The starting design is a nanobody (VHH) of 119 residues, modelled against a DUF177 domain-containing protein from Campylobacterota. All structures and binding outcomes here are computed, and none comes from an experiment.

Target sequence: MKIAFDKVGSTAKPIELSSEGITLEGTLKKSGYHQVTLDAHMSGSIELDCDRCGDTYNYDVDNELQLRLSDIVSEDKDDLDIIEFLDGEIDLSYILQSEINTFKNAYNYCSKCVDSDEDFEVEY

Starting nanobody: QVQLQESGGGLVQSGGSLRLSCAASRNLRDFLPIGWYRQAPGNQRELVASITINGATRYVDSVKGRFTISRDIAENTVYLQMNSLNPEDTAVYYCKGLLARLLRRRDYWGKGTQVTVSS

Folding the sequences together gives this model.
């Protein structure tokens, strides 16, 4: 699902899409010079693999997602909530799928591995 | 902007207890893990405890059974309850959170709070 930046005005535009059991629901609204705000909620259930034992388990997603979308290069390269779409189209399917992949690549333990006394890995 | 602010450090006698707090400027659910690191003089920072996205906790072996990490989502605050402290726990304790968006990742660190355990 793609929406052109210049089709988003100052009136909140409702959006809803789903992928892999997760629903992204919220609004797009023009919020400044070359800027659109996505104000949305992610909900549903996703299968994750335990990083300890490898078993699959379900994780319930209930997260707010607020992003500033830009069709020009942002001066603030360190702000992870700024997303650039330099071809002038907001790709909502890309946003949803990329957030799902972020959960899958997180460090995940299932409930039985949470209380284990087994080896603890340290990242530096 | 993302800010993490620690508090609750201080001087305590061996065997004593302290509770550290880390106040976050945004929803704790936005951090994939968030947790505590410590650094004693002349040493590298080491992980002490963390909470993952689904609420799972992890501890370094030297603190298991003595330290407890917890979070209060409504107050955007992470806690470290430290019991049975010994002088080897003396360090600056840092709150650290990993924020990820669209497969991009950024670590955020607090300024640290000093914990000093006297014998």
């Amino acid at each position: 699902m793609k929406i052109a930046f210049d089709k988003v005005g100052s009136t909140a535009k409702p959006i809803e899409l789903s992928s892999e059991g997760i629903t992204l629901e919220g609004t797009l609204k023009k919020s400044g010079y070359h800027q659109v705000t996505l104000d949305a909620h992610m909900s549903g259930s996703i299968e994750l693999d335990c990083d300890r034992c490898g078993d699959t388990y379900n994780y319930d997603v209930d997260n707010e997602l607020q992003l500033r979308l830009s069709d020009i290069v942002s001066e603030d390269k360190d702000d992870l909530d700024i997303i650039e779409f330099l071809d002038g189209e907001i790709d909502l399917s890309y946003i949803l799928q990329s957030e799902i992949n972020t959960f899958k690549n997180a460090y995940n333990y299932c409930s039985k591995c949470v209380d284990s006394d087994e080896d603890f890995e340290v990242e530096y | 902007q993302v800010q993490l602010q620690e508090s609750g450090g201080g001087l305590v006698q061996s065997g004593g207890s302290l509770r550290l707090s880390c106040a976050a400027s945004r929803n704790l659910r936005d951090f994939l893990p968030i947790g505590w690191y410590r650094q004693a003089p002349g040493n590298q920072r080491e992980l002490v405890a963390s909470i993952t996205i689904n609420g799972a906790t992890r501890y370094v072996d030297s603190v298991k059974g003595r330290f407890t990490i917890s979070r209060d989502i409504a107050e955007n605050t992470v806690y470290l309850q430290m019991n049975s402290l010994n002088p080897e726990d003396t360090a600056v304790y840092y709150c650290k959170g990993l924020l990820a968006r669209l497969l991009r990742r950024r670590d955020y660190w607090g300024k640290g709070t000093q914990v000093t355990v006297s014998s």

Residues are numbered sequentially along each chain, without an antibody numbering scheme. The nanobody's CDR3 loop lies against the target helix around Glu99 and the acidic loop holding Asp78, Leu80 and Asp81. CDR2 meets an aromatic patch that includes target Tyr59, Phe103 and Tyr109, while CDR1 reaches target Asn63, Asp81 and Ala106. Each variant is made from, and compared with, the best design so far, called the template.

## Variant 1

Q: Binder Thr52, in CDR2, only grazes target Tyr107. What does Thr52→Leu do?

A: Predicted affinity is higher, and this variant becomes the template. Leu52 rests against target Tyr107 and Tyr109, probably because a longer nonpolar side chain reaches the rings more easily. The pose also shifts, with some CDR3 contacts lost.

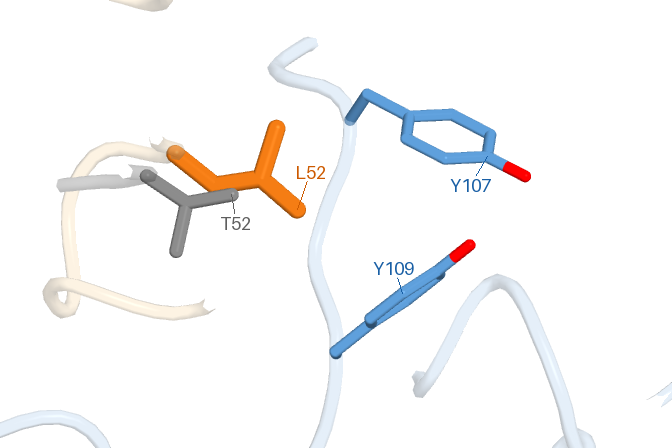
Thr52→Leu is shown with the old side chain in gray, the new one in orange, and target Tyr107 and Tyr109 in blue. Dashes in these pictures mark polar contacts in a single prediction; the discussion ignores those that don't recur across predictions.

## Variant 2

Q: Binder Tyr108, in CDR3, brushes target Asp78 and Leu80. How does Tyr108→Phe fare?

A: It ranks about level with the template, which stays. Phe108 makes no lasting target contact, suggesting that the missing hydroxyl contributes little.

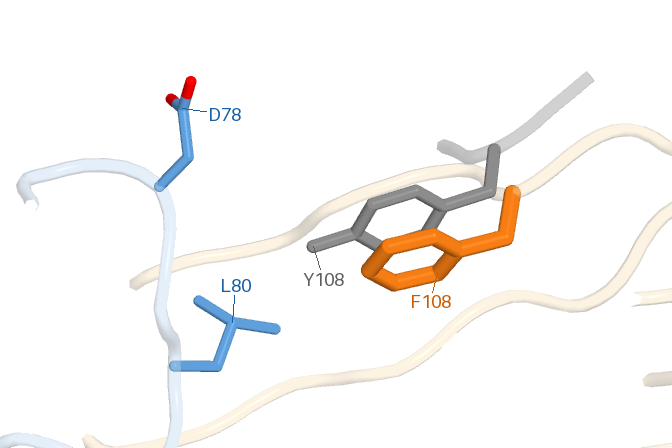
Tyr108→Phe is shown with target Asp78 and Leu80.

## Variant 3

Q: Binder Ala100, in CDR3, makes faint contact with target Leu80 and Thr102. What follows from Ala100→Tyr?

A: The predicted effect is negative, so Ala100 stays. The variant cannot be placed reliably on the target, leaving no contacts to interpret. There may be too little room for an aromatic ring here.

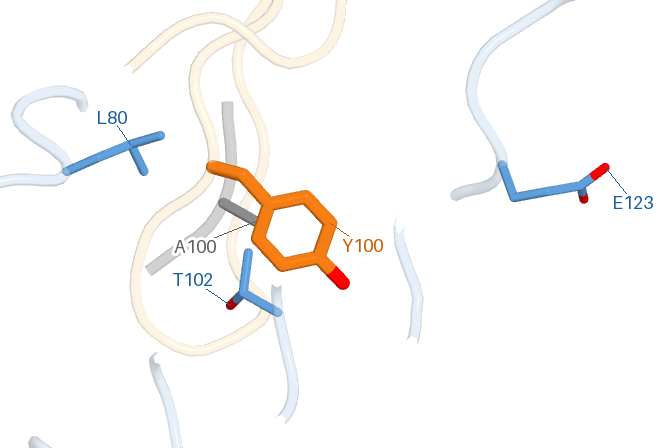
Ala100→Tyr is shown with target Leu80, Thr102 and Glu123.

## Variant 4

Q: In the template, binder Arg29 of CDR1 just reaches target Asn63. What is the effect of Arg29→Val?

A: The substitution is predicted to weaken binding and is dropped. Val29 also grazes Asn63, but the pose shifts and brings binder Asp61 against target Asp117. Repulsion between these negative charges may contribute to the decline.

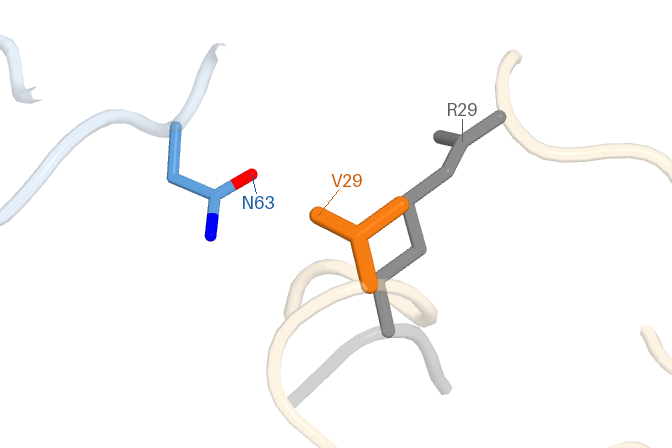
Arg29→Val is shown with target Asn63.

## Variant 5

Q: Binder Ile53, in CDR2, lies against target Tyr59. What happens with Ile53→Phe?

A: The modelled interface improves, and Phe53 joins the template. Its ring contacts target Leu48, Tyr59, Phe103, Ala106 and Asn108, apparently filling a largely hydrophobic pocket better than isoleucine does. Next to it, binder Leu52 gains contact with target Asn108, and binder Asn54 hydrogen-bonds to target Tyr57.

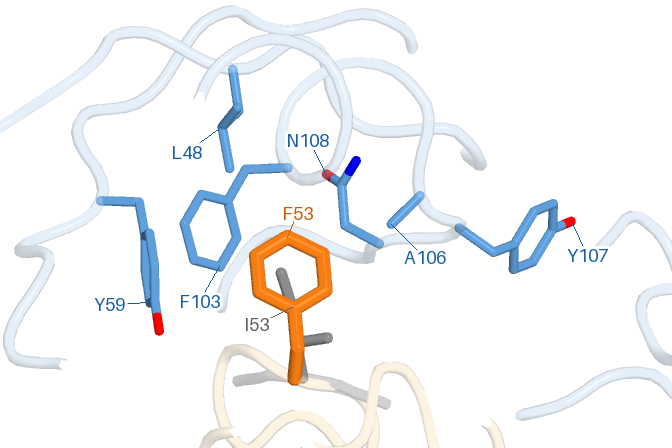
Ile53→Phe is shown with target Leu48, Tyr59, Phe103, Ala106 and Asn108.

## Variant 6

Q: Binder Leu32, in CDR1, sits against target Thr102 and Ala106. How does Leu32→Val compare?

A: It ranks lower, and Leu32 is retained. The shorter valine keeps Ala106 but loses Thr102. Binder Leu52 and Phe53 also lose contacts around their pocket, which seems to outweigh some gains in CDR3.

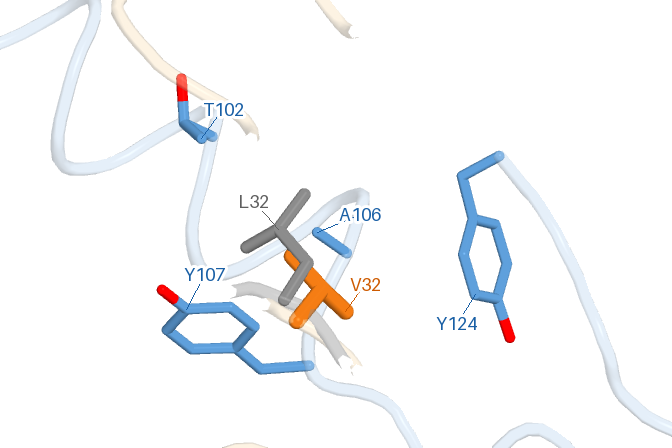
Leu32→Val is shown with target Thr102, Ala106, Tyr107 and Tyr124.

## Variant 7

Q: Binder Arg26, in CDR1, forms a salt bridge with target Asp81. What does Arg26→Lys do?

A: Predicted affinity is lower, so the template keeps Arg26. Lysine bridges to the same aspartate, and the contacts do not explain the difference.

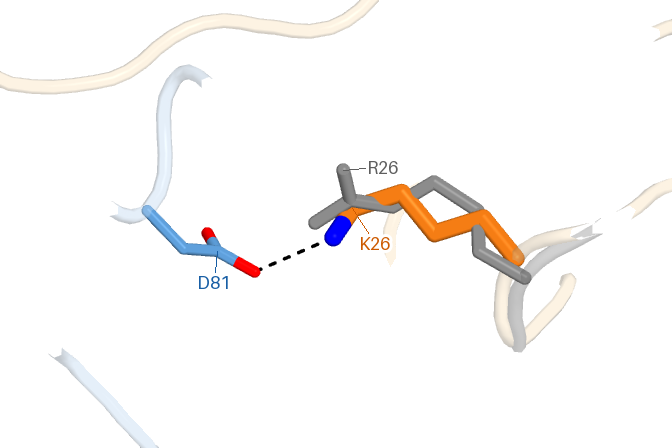
Arg26→Lys is shown with target Asp81, the old binder overlaid on the new pose.

## Variant 8

Q: Binder Arg101, in CDR3, leans on target Leu80 and Glu99 and forms salt bridges with Asp81 and Glu99. What is the effect of Arg101→Ser?

A: The modelled interface deteriorates sharply, and Arg101 stays. No dependable binding orientation emerges. Small, neutral serine presumably can neither reach the target's acidic groups nor balance their charge.

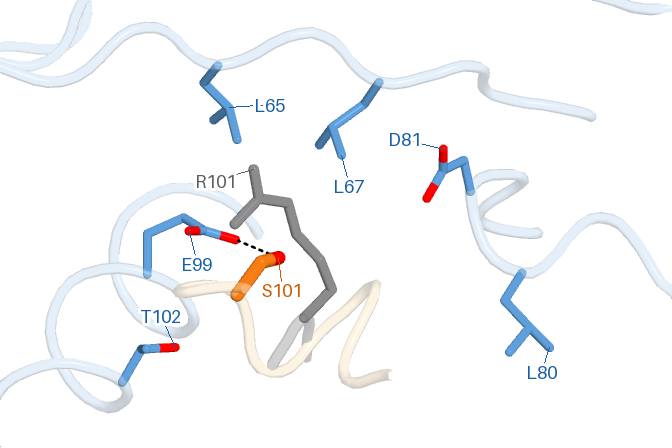
Arg101→Ser is shown with target Leu65, Leu80, Asp81 and Glu99.

## Variant 9

Q: Binder Arg105, in CDR3, rests on target Tyr124 and hydrogen-bonds to its backbone. How does Arg105→Thr fare?

A: It is predicted to strengthen binding and is carried forward. Thr105 itself only skims target Leu80. However, binder Leu99 now settles against that leucine, and binder Leu102 gains contact with target Ile95 and a backbone hydrogen bond to target Glu99. The smaller residue may let the rest of CDR3 seat better.

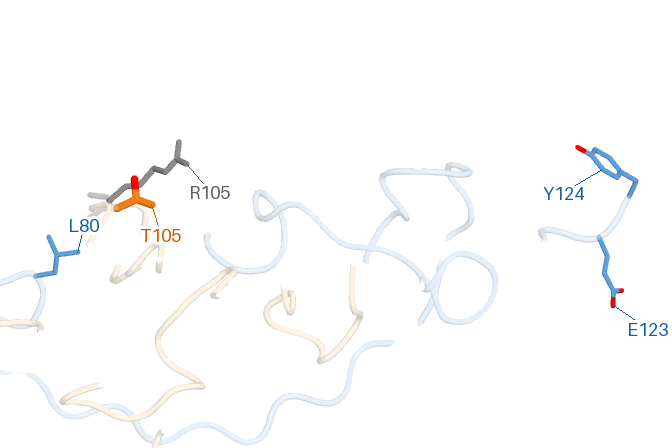
Arg105→Thr is shown with target Leu80, Glu123 and Tyr124.

## Variant 10

Q: Binder Phe53 contacts target Leu48, Tyr59, Phe103, Ala106 and Asn108, with a backbone hydrogen bond to Tyr59. With binder Thr105 in place, what does Phe53→Ile do?

A: This variant ranks lower, so Phe53 remains. Isoleucine keeps the hydrogen bond and touches Tyr59 and Phe103, but misses the other pocket residues, probably leaving the site underfilled.

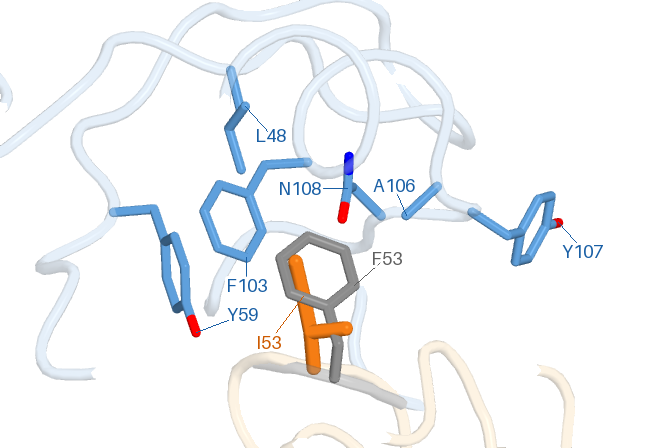
Phe53→Ile is shown with target Leu48, Tyr59, Phe103, Ala106 and Asn108.

## Variant 11

Q: Binder Arg101 now lies along target Leu65 and Leu80 and forms a salt bridge with Asp81. What follows from Arg101→Glu?

A: Predicted affinity is far lower, and the template is unchanged. As with serine, the complex cannot be modelled with confidence. Both substitutions remove the positive charge, the likely common cause, and glutamate may also repel target Asp81 and Glu99.

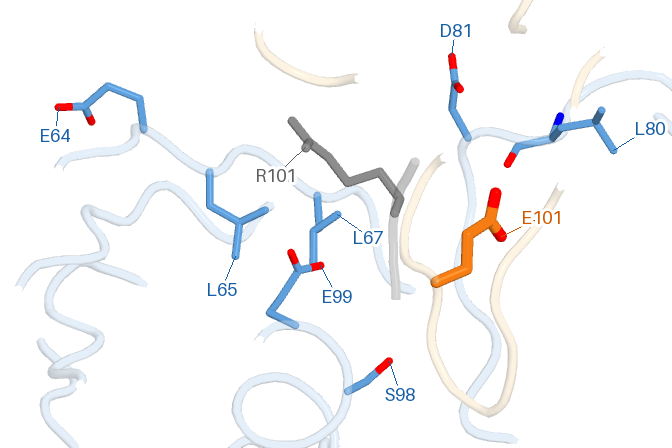
Arg101→Glu is shown with target Leu65, Leu80, Asp81 and Glu99.

## Variant 12

Q: Binder Arg58, in CDR2, presses against target Tyr107 and Tyr109 and hydrogen-bonds to the latter. What happens with Arg58→Gly?

A: The predicted effect is positive, and Gly58 enters the template. Glycine has only a glancing contact with target Phe120, while binder Arg29 gains a hydrogen bond to the backbone of target Asp62. The local contacts do not explain the gain, though less bulk or a freer backbone might help.

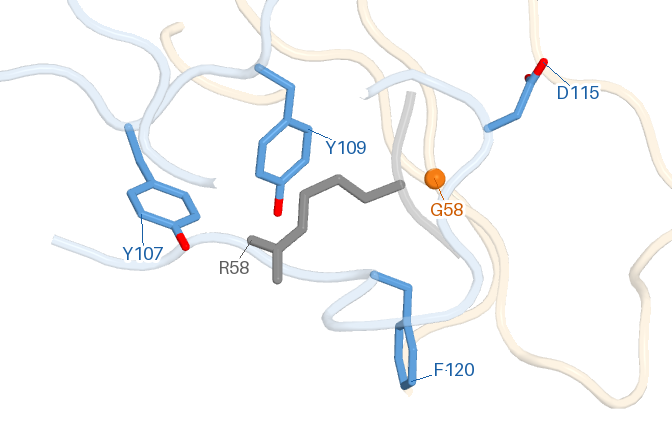
Arg58→Gly is shown with target Tyr107, Tyr109, Asp115 and Phe120.

## Variant 13

Q: Binder Asp107, in CDR3, has no consistent partner on the target. How does Asp107→Glu compare?

A: Predicted affinity is essentially unchanged, and Asp107 stays. Glutamate finds no partner either, which may be why its extra length matters little. Binder Asp61 comes near the similarly charged target Asp119 without an evident cost.

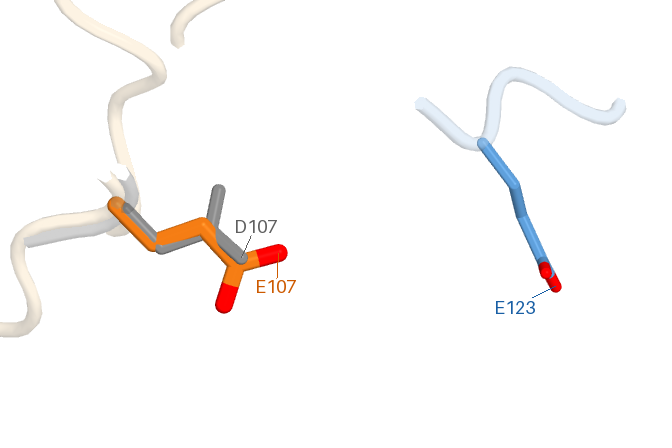
Asp107→Glu is shown with target Glu123.

## Variant 14

Q: In the template carrying Gly58, binder Phe53 still contacts target Leu48, Tyr59, Phe103, Ala106 and Asn108. What does Phe53→Ile do in this setting?

A: The modelled interface deteriorates, and Phe53 is kept. Isoleucine reaches only Tyr59 and Phe103, this time without the backbone hydrogen bond. As in variant 10, binder Asn54 loses its hydrogen bond to target Tyr57, so phenylalanine may also help position its neighbour.

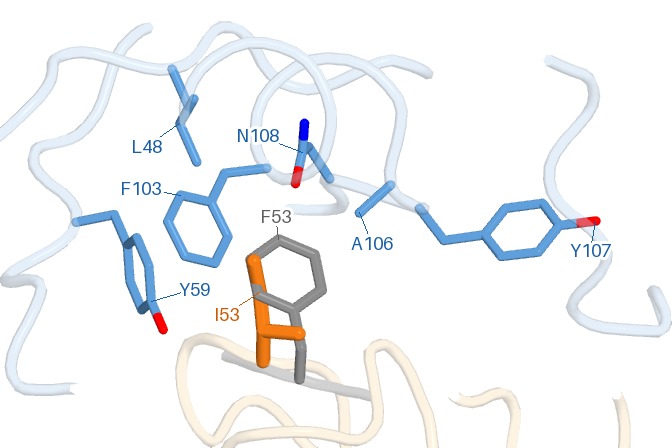
Phe53→Ile is shown among target Leu48, Tyr59, Phe103, Ala106 and Asn108.

## Variant 15

Q: Binder Phe53 occupies that same pocket, with its backbone bonded to target Tyr59. What is the effect of Phe53→Tyr?

A: The substitution is predicted to weaken binding and is not adopted. Tyrosine touches target Tyr59, Phe103 and Ala106 and hydrogen-bonds to Asn108, but loses the Leu48 contact and the backbone bond. Binder Asn54 again loses its bond to target Tyr57. Accommodating the polar hydroxyl probably changes how the ring sits.

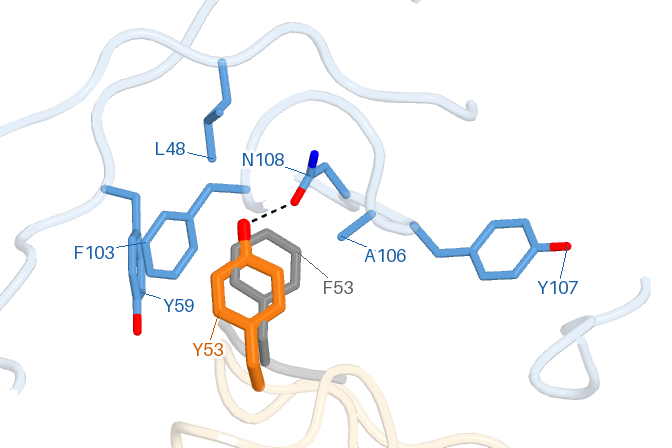
Phe53→Tyr is shown with target Leu48, Tyr59, Phe103, Ala106 and Asn108.

## Variant 16

Q: Binder Arg106, in CDR3, touches target Leu80 and holds target Asp78 through a salt bridge and a hydrogen bond to its backbone. How does Arg106→Trp fare?

A: The predicted effect is neutral, so Arg106 remains. Tryptophan loses the salt bridge but still touches Leu80 and bonds to the Asp78 backbone. Binder Arg101 trades target Leu65 for Leu67 and Ile83, so gains and losses may roughly cancel.

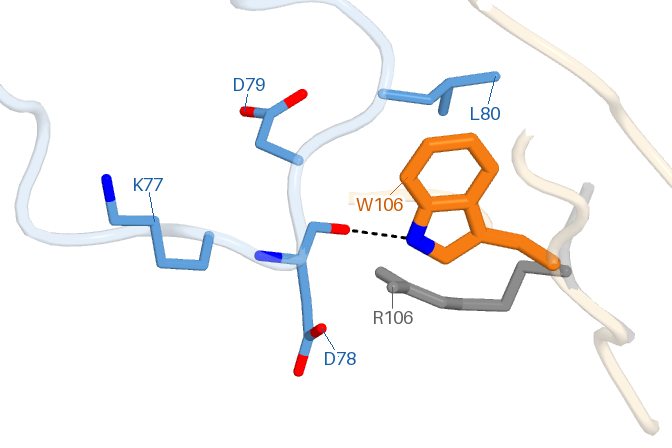
Arg106→Trp is shown with target Lys77, Asp78, Asp79 and Leu80.

## Variant 17

Q: Binder Asp30, in CDR1, lightly brushes target Asn63 and Glu64. What does Asp30→Asn do?

A: The variant ranks far lower, and Asp30 stays. Asparagine makes the same faint contacts, while binder Leu52 loses its packing with target Tyr109, as does binder Arg106 with target Asp78. These changes do not readily explain so large a drop.

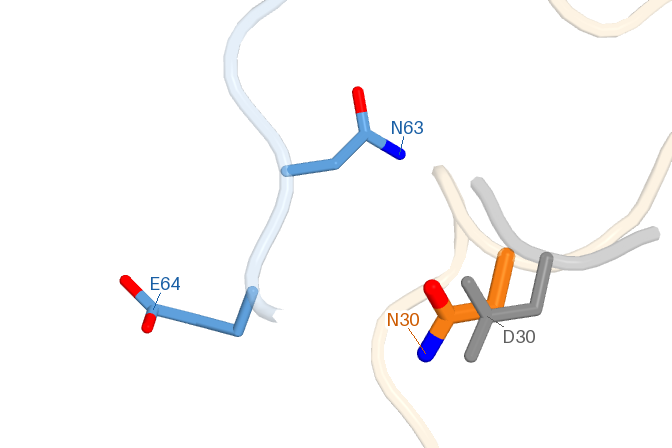
Asp30→Asn is shown with target Asn63 and Glu64.

## The resulting design

The best design is variant 12, which carries Thr52→Leu + Ile53→Phe + Arg58→Gly + Arg105→Thr. It ranks far higher than the starting nanobody, and its interface is predicted with moderate confidence.

Final sequence: QVQLQESGGGLVQSGGSLRLSCAASRNLRDFLPIGWYRQAPGNQRELVASILFNGATGYVDSVKGRFTISRDIAENTVYLQMNSLNPEDTAVYYCKGLLARLLRTRDYWGKGTQVTVSS

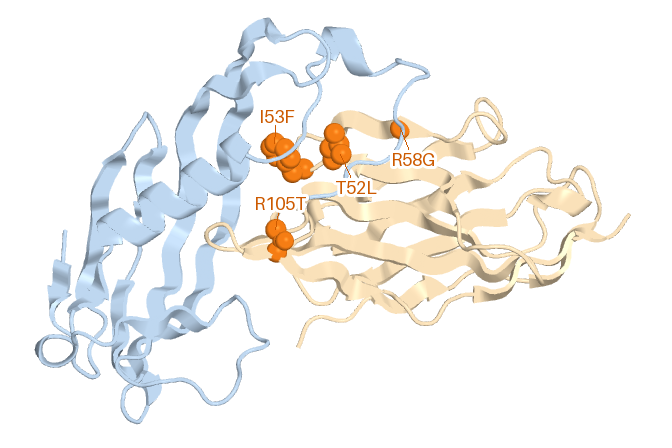
The whole final complex is shown with the target in pale blue, the binder in pale orange, and the side chains that differ from the start as orange spheres.

## What this target wants

The predictions favor a binder that engages both the target's aromatic patch and its acidic region. In CDR2, they favor a nonpolar leucine at position 52, beside target Tyr109, and phenylalanine at 53, in the pocket lined by target Leu48, Tyr59 and Phe103. Isoleucine and tyrosine both rank lower at 53. For the acidic region, they favor a long, positive arginine at binder position 101, facing target Asp81 and Glu99, and arginine over lysine at 26. Binder Leu102 and Leu103 cover the target helix, though no variant tests them.

At binder positions 58 and 105, the predictions prefer small residues, glycine and threonine respectively, even though the original arginines touch the target. The substitutions tried at binder positions 106, 107 and 108 make little difference. The changes they disfavor in the binder are tyrosine in place of Ala100, valine in place of Leu32 and, most strongly, serine or glutamate in place of Arg101 and asparagine in place of Asp30.